User: The target is the putative cysteine protease YraA: MSKKILIIAGDAVEALEIYYPYFRVLEEGFGAVIASPNKKVLRTVVHDFEGWETYTEKPGYQLESHISFVDVVPTQYDGLIIPGGRAPEYIRLDENIPRIVGHFLEAGKPVGVICHAALVLSALNDKKYFQGRTMTAYTACSLDVESLGATYTKETLHVDNNIVSGHAWPDLPGFMREFLKLVRK

The starting design is a 69-residue minibinder: GEEIFTQTYKGKEYTVKIVKHDDGTYTFTITNDDFDFTITVPKGFAYHYTEDFKDAKMFKSYMKYNFDR

Predicted complex (target, then binder):
Amino acid sequence: MSKKILIIAGDAVEALEIYYPYFRVLEEGFGAVIASPNKKVLRTVVHDFEGWETYTEKPGYQLESHISFVDVVPTQYDGLIIPGGRAPEYIRLDENIPRIVGHFLEAGKPVGVICHAALVLSALNDKKYFQGRTMTAYTACSLDVESLGATYTKETLHVDNNIVSGHAWPDLPGFMREFLKLVRK
Amino acid sequence: GEEIFTQTYKGKEYTVKIVKHDDGTYTFTITNDDFDFTITVPKGFAYHYTEDFKDAKMFKSYMKYNFDR
């Protein structure tokens, strides 16, 4: 059977960080399913640095999610991708996130996290998942990675067993290459 | 504007050049005797490439994951 990849997102997901993985998974010949708190047309965003000390935010393309979090059956998927943007800060609050993300970590299945996606991992609320683990993230999330019990590596990309972590959207090609290597094993 | 500095990867030195053009685009080059990489990006894209290339640890990981095959 062909592999199937779950992508969890919401409004304000970074446009490049959801579209590139989505199409790259399809290019591989795998299924790609986008889940969000409620099935809807997602409003993606473009995050730029335009002289501010943090991101500016502009509307990106709209993208319809395929399934709501409550309807996700994690055992049907061979890997998980969590894009960044602003979406992580609120989707992590959904009561379904611990059972979804926890499944992939407990099963040792490939998990890709890029940019602000590390914030979603905080929803597990148990350091057992990340103690002794290493990962990168967007630089402003370094403290959030450390709060998980993991070590922030300050790299563009990092592979720790089943977890592939990436810094930001310029690093998406390597991020997806390493993630799909794990899925294909 | 133009900025030039060196980085090191696997014992080799690389010249990194960052050019900000009048139209707001940026060109990044990474070169040595055996290597040549160039990318031109809009202003909004330049910040993360600058992060990747100016920090020594970021530079090493960028080289590893994008050019070591």

Where does it sit?

Model: The binder's first helix lies against a ring-rich target patch of Phe49, Tyr138, His167, Trp169 and Pro170. Its second helix follows target residues Thr153 to Leu157 and reaches Arg177. All structures and binding outcomes here are computational estimates, and none has been measured.

User: The first trial changes binder valine 16 to isoleucine, threonine 50 to isoleucine and lysine 57 to glutamine. Only Lys57 has a steady contact, a hydrogen bond to the target's Thr153 backbone. Are these mutations worth keeping?

Model: Yes, predicted binding improves, and this becomes the parent sequence, the base for further mutations. Gln57 keeps the bond and rests against target Lys154, while binder Phe45 and Ser61 gain packing against target Leu16 and Thr156, respectively. Neither isoleucine steadily touches the target, but the credit cannot be divided.

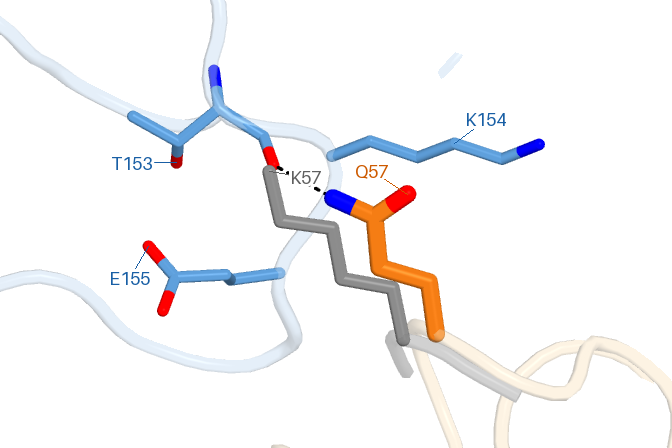
Lysine 57 to glutamine near target Thr153, Lys154 and Glu155, with the old side chain gray, the new one orange and target residues blue. Each close-up shows one of several predicted models, with close polar atoms joined by dashes; the discussion ignores those that don't recur across predictions.

User: Binder His48 nestles among target Phe49, Tyr138 and His167 through Pro170. Is histidine 48 to tyrosine an improvement?

Model: No, a predicted regression. Tyrosine keeps those neighbors and adds a hydrogen bond to target His47, so the contacts do not explain it. Perhaps the smaller polar ring fits better.

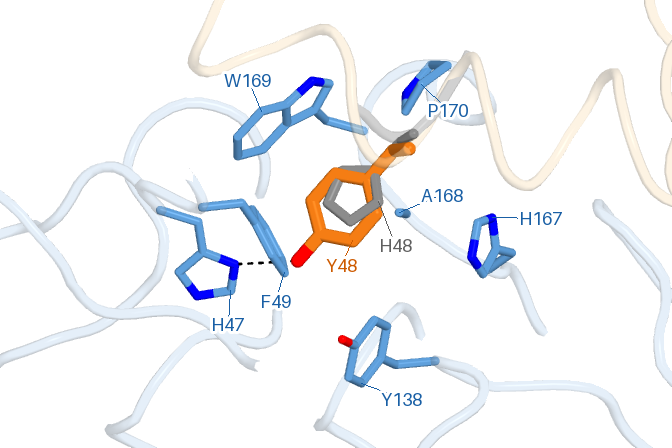
Histidine 48 to tyrosine among target His47, Phe49, Tyr138 and Trp169.

User: Next come aspartate 52 to glutamate, serine 61 to glutamate and tyrosine 62 to lysine. All three original residues touch target Thr156, and Asp52 also hydrogen-bonds to target His167 near Asp171. Stronger or weaker?

Model: Much weaker in the prediction, with no reliable bound arrangement. Long charged side chains may disrupt the close fit around target Thr156, though no single mutation can be blamed.

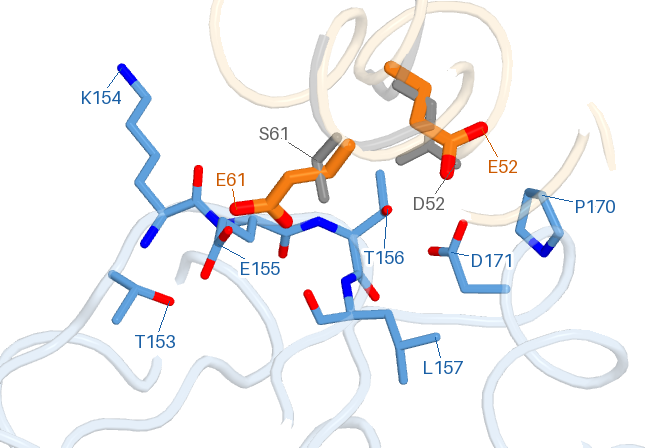
Aspartate 52 to glutamate and serine 61 to glutamate, overlaid on the parent's pose near target Glu155, Thr156 and Asp171.

User: Would histidine 48 to phenylalanine, in the ring-rich patch, be worth adopting with tyrosine 62 to histidine, where the tyrosine contacts target Thr156?

Model: No, computed binding declines sharply. Phe48 keeps the same neighbors, but His62 only grazes target Thr156, and binder Ser61 stops packing there. A loosened second helix or lost polarity at position 48 could be responsible.

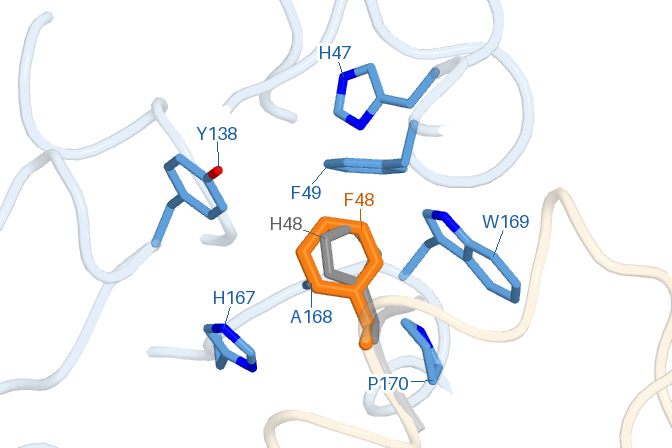
Histidine 48 to phenylalanine among target Phe49, Tyr138, His167 and Trp169.

User: Binder Tyr49 leans on target Pro170. Does tyrosine 49 to phenylalanine improve binding?

Model: No, modelled binding is worse. The ring still meets target Pro170 and now touches Trp169 too. The hydroxyl seems useful in a way the contacts do not reveal.

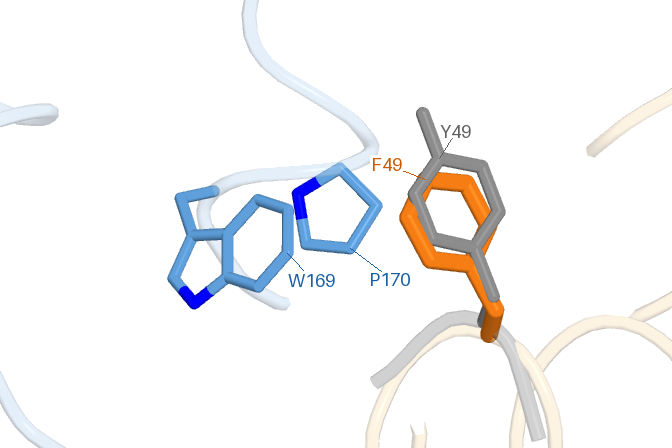
Tyrosine 49 to phenylalanine beside target Trp169 and Pro170.

User: Now histidine 48 to tyrosine joins methionine 58 to histidine and tyrosine 65 to glutamate. His48 occupies the ring-rich patch, Met58 spans target Lys154 to Thr156 and His167, and Tyr65 meets target Leu157, Arg177 and Glu178. Stronger or weaker?

Model: Far weaker, as predicted binding goes, and the binder has no dependable placement. Losing methionine's flexible packing and putting an acid near target Glu178 may add to the cost of Tyr48.

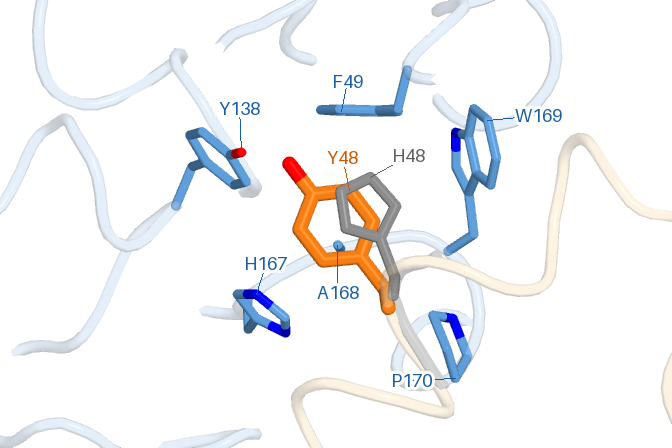
Histidine 48 to tyrosine, overlaid on the parent's pose among target Phe49, Tyr138 and Trp169.

User: Binder Ser61 touches target Glu155 and hydrogen-bonds to both the backbone and side chain of target Thr156. Is serine 61 to phenylalanine worth keeping?

Model: No, predicted binding falls steeply, and this mutation alone leaves the pose uncertain. Phenylalanine lacks serine's hydrogen-bonding hydroxyl and is probably too bulky for so close an approach.

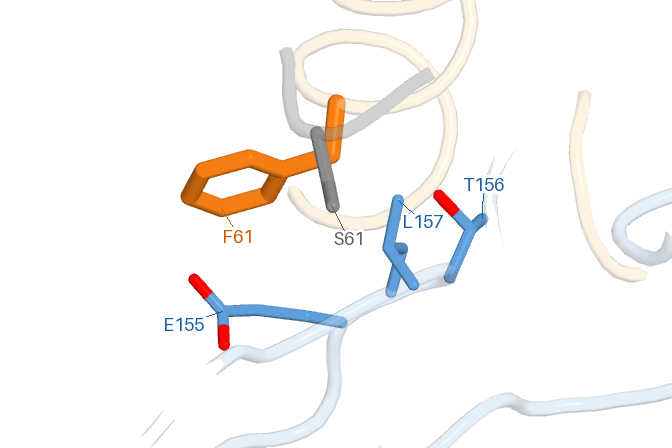
Serine 61 to phenylalanine beside target Glu155, Thr156 and Leu157.

User: Binder Asp52 bonds to target His167, and binder Asp55 forms a salt bridge with target Lys154. Is aspartate 52 to leucine with aspartate 55 to tryptophan an improvement?

Model: No, a large computed regression, without a trustworthy model of the complex. Neither replacement can reproduce those acidic contacts, and either loss might matter.

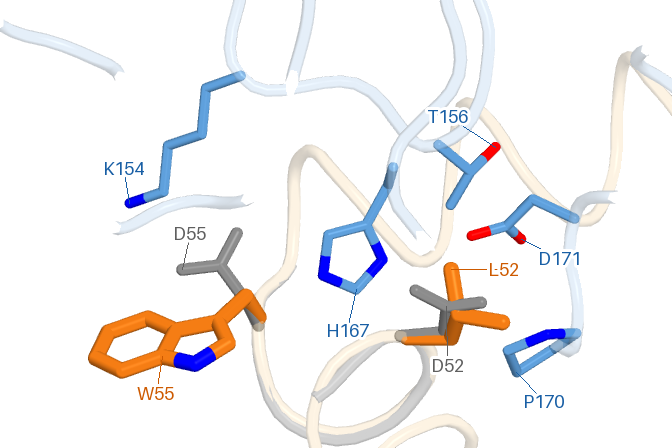
Aspartate 52 to leucine and aspartate 55 to tryptophan, overlaid on the parent's pose near target Lys154, His167 and Asp171.

User: Consider aspartate 52 to tyrosine with tyrosine 65 to asparagine. Asp52 sits by target Thr156, His167 and Asp171, and Tyr65 by target Leu157, Arg177 and Glu178. Stronger or weaker?

Model: Stronger by prediction, making this the parent sequence. Tyr52 lies against target Thr156, His167 and Pro170 and hydrogen-bonds to Asp171, plausibly turning repulsion between acids into attraction. Asn65 still touches target Leu157 and hydrogen-bonds to Arg177. Binder Glu51 gains a bond to target Thr139, although some packing elsewhere is lost. Either mutation could drive the gain.

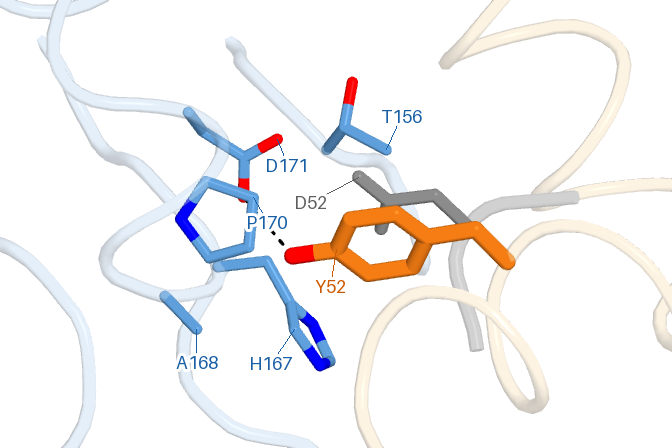
Aspartate 52 to tyrosine among target Thr156, His167, Pro170 and Asp171.

User: Would threonine 8 to glutamate, phenylalanine 45 to tryptophan and histidine 48 to tyrosine be worth adopting? Thr8 has no steady contact, Phe45 touches target Trp169, and His48 sits in the ring-rich patch.

Model: Not especially; expected binding barely changes, so the parent sequence stays. Trp45 still meets target Trp169. Tyr48 trades target Tyr138 for Phe49 and bonds to the target's His47 backbone, while binder Gly44 gains a backbone bond to target Phe49. The other mutations may offset a cost from Tyr48.

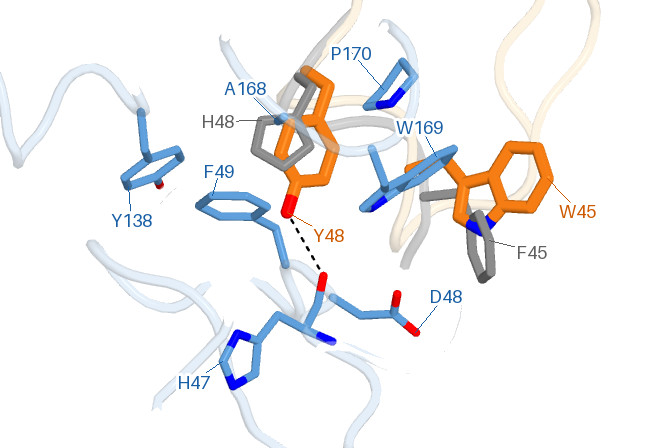
Histidine 48 to tyrosine and phenylalanine 45 to tryptophan near target His47, Phe49 and Trp169.

User: Is phenylalanine 45 to tyrosine with aspartate 55 to glutamate an improvement? The originals contact target Trp169 and Lys154, respectively.

Model: No, a modelled regression. Both contacts survive, but binder Gln57 loses its bond to the target's Thr153 backbone. The longer acid may shift the start of the second helix, though the added hydroxyl could also contribute.

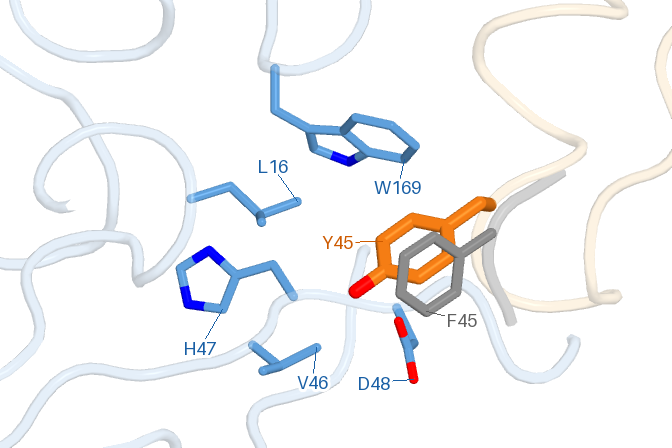
Phenylalanine 45 to tyrosine near target Leu16, His47 and Trp169.

User: Take proline 42 to phenylalanine, histidine 48 to tyrosine and glutamine 57 to glutamate. Pro42 makes no lasting contact, His48 fills the ring-rich patch, and Gln57 meets target Thr153 and Lys154. Stronger or weaker?

Model: Weaker, according to the prediction. Phe42 finds no steady partner, and Tyr48 stays in the patch, but binder Tyr49 and Tyr52 lose contact with target Pro170. Glu57 still touches target Lys154 but cannot donate the hydrogen bond to Thr153. Both losses may count.

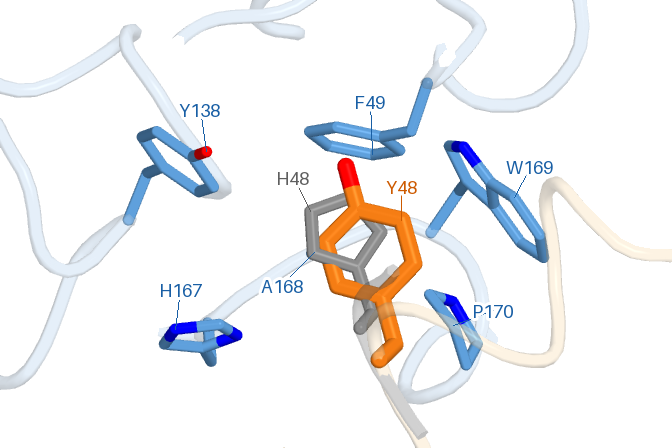
Histidine 48 to tyrosine among target Phe49, Tyr138, Trp169 and Pro170.

User: Binder Arg69 lies near target Arg177, another positive charge. Is arginine 69 to tyrosine worth keeping?

Model: Yes, computed binding improves, and the mutation joins the parent sequence. Tyr69 rests against target Arg177. It likely helps by removing repulsion and offering an aromatic face to arginine's flat charged group.

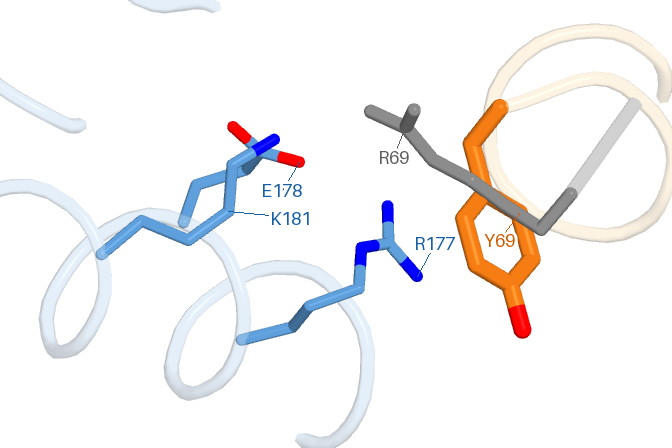
Arginine 69 to tyrosine near target Arg177, Glu178 and Lys181.

User: Do phenylalanine 45 to tryptophan, tyrosine 47 to glutamine and glutamine 57 to lysine together improve binding? The originals touch target Trp169, Phe49, and Thr153 with Lys154, respectively.

Model: Yes, a predicted improvement, and all three enter the parent sequence. Trp45 and Gln47 keep their partners, Lys57 retains only the bond to target Thr153, and binder Ser61 and Tyr62 gain packing against target Thr156. Tryptophan's broader ring may help, but its effect is not isolated. Lysine's return also cautions against crediting glutamine for the first trial.

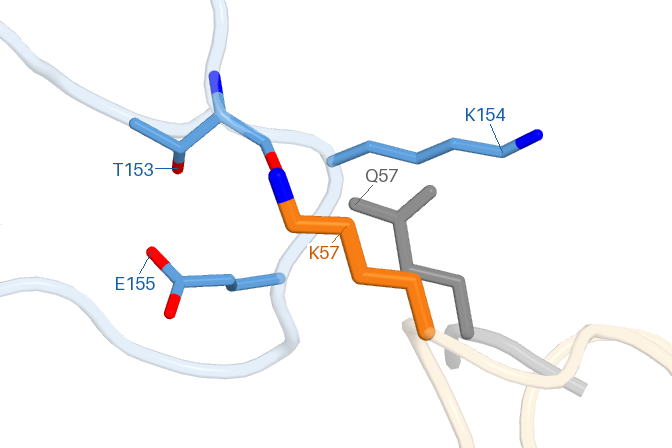
Glutamine 57 to lysine beside target Thr153, Lys154 and Glu155.

User: In its patch, binder His48 now also hydrogen-bonds to target Tyr55, while binder Asp55 pairs with target Lys154. With histidine 48 to methionine and aspartate 55 to asparagine, is binding stronger or weaker?

Model: Weaker in the model. Met48 loses target Tyr55 and Tyr138, and neutral Asn55 hardly reaches target Lys154. Binder Glu51 forms its own salt bridge to that lysine, apparently without making up the difference.

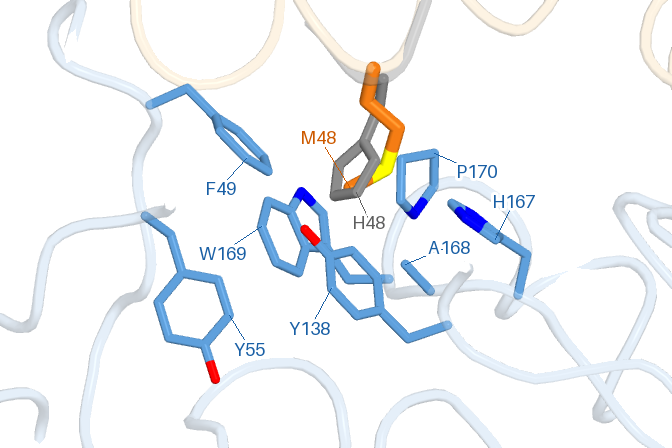
Histidine 48 to methionine among target Phe49, Tyr55, Tyr138 and Trp169.

User: Which design is best overall?

Model: The parent sequence from the fourteenth trial: GEEIFTQTYKGKEYTIKIVKHDDGTYTFTITNDDFDFTITVPKGWAQHYIEYFKDAKMFKSYMKNNFDY

It carries Ile16, Trp45, Gln47, Ile50, Tyr52, Asn65 and Tyr69. Its predicted binding is far better than the starting design's, and its interface is modelled with confidence.

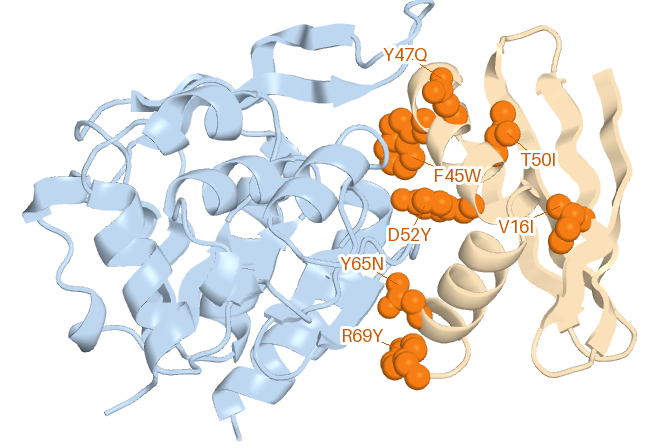
The final complex, with the target pale blue, the binder pale orange and side chains that differ from the start as orange spheres.

User: What does this target want from a binder?

Model: On the binder's first helix, the predictions favor an aromatic residue at 45 against target Trp169, histidine at 48 in the ring-rich patch, and tyrosine at 49 against target Pro170. Tyrosine at 52 supplies both packing and hydrogen bonds to target His167 and Asp171.

Further along, they favor aspartate at 55 for target Lys154, a hydrogen-bond donor at 57 for the target's Thr153 backbone, and Met58, a small polar Ser61 and Tyr62 along target Lys154 to Thr156. Asparagine at 65 and tyrosine at 69 suit target Arg177.

Single mutations support the choices at 48, 49, 61 and 69, while the others are inferred from combinations. The predictions argue against bulk at 61, tyrosine at 48, removing the hydroxyl at 49, and placing like charges beside target Arg177 or, less certainly, Asp171.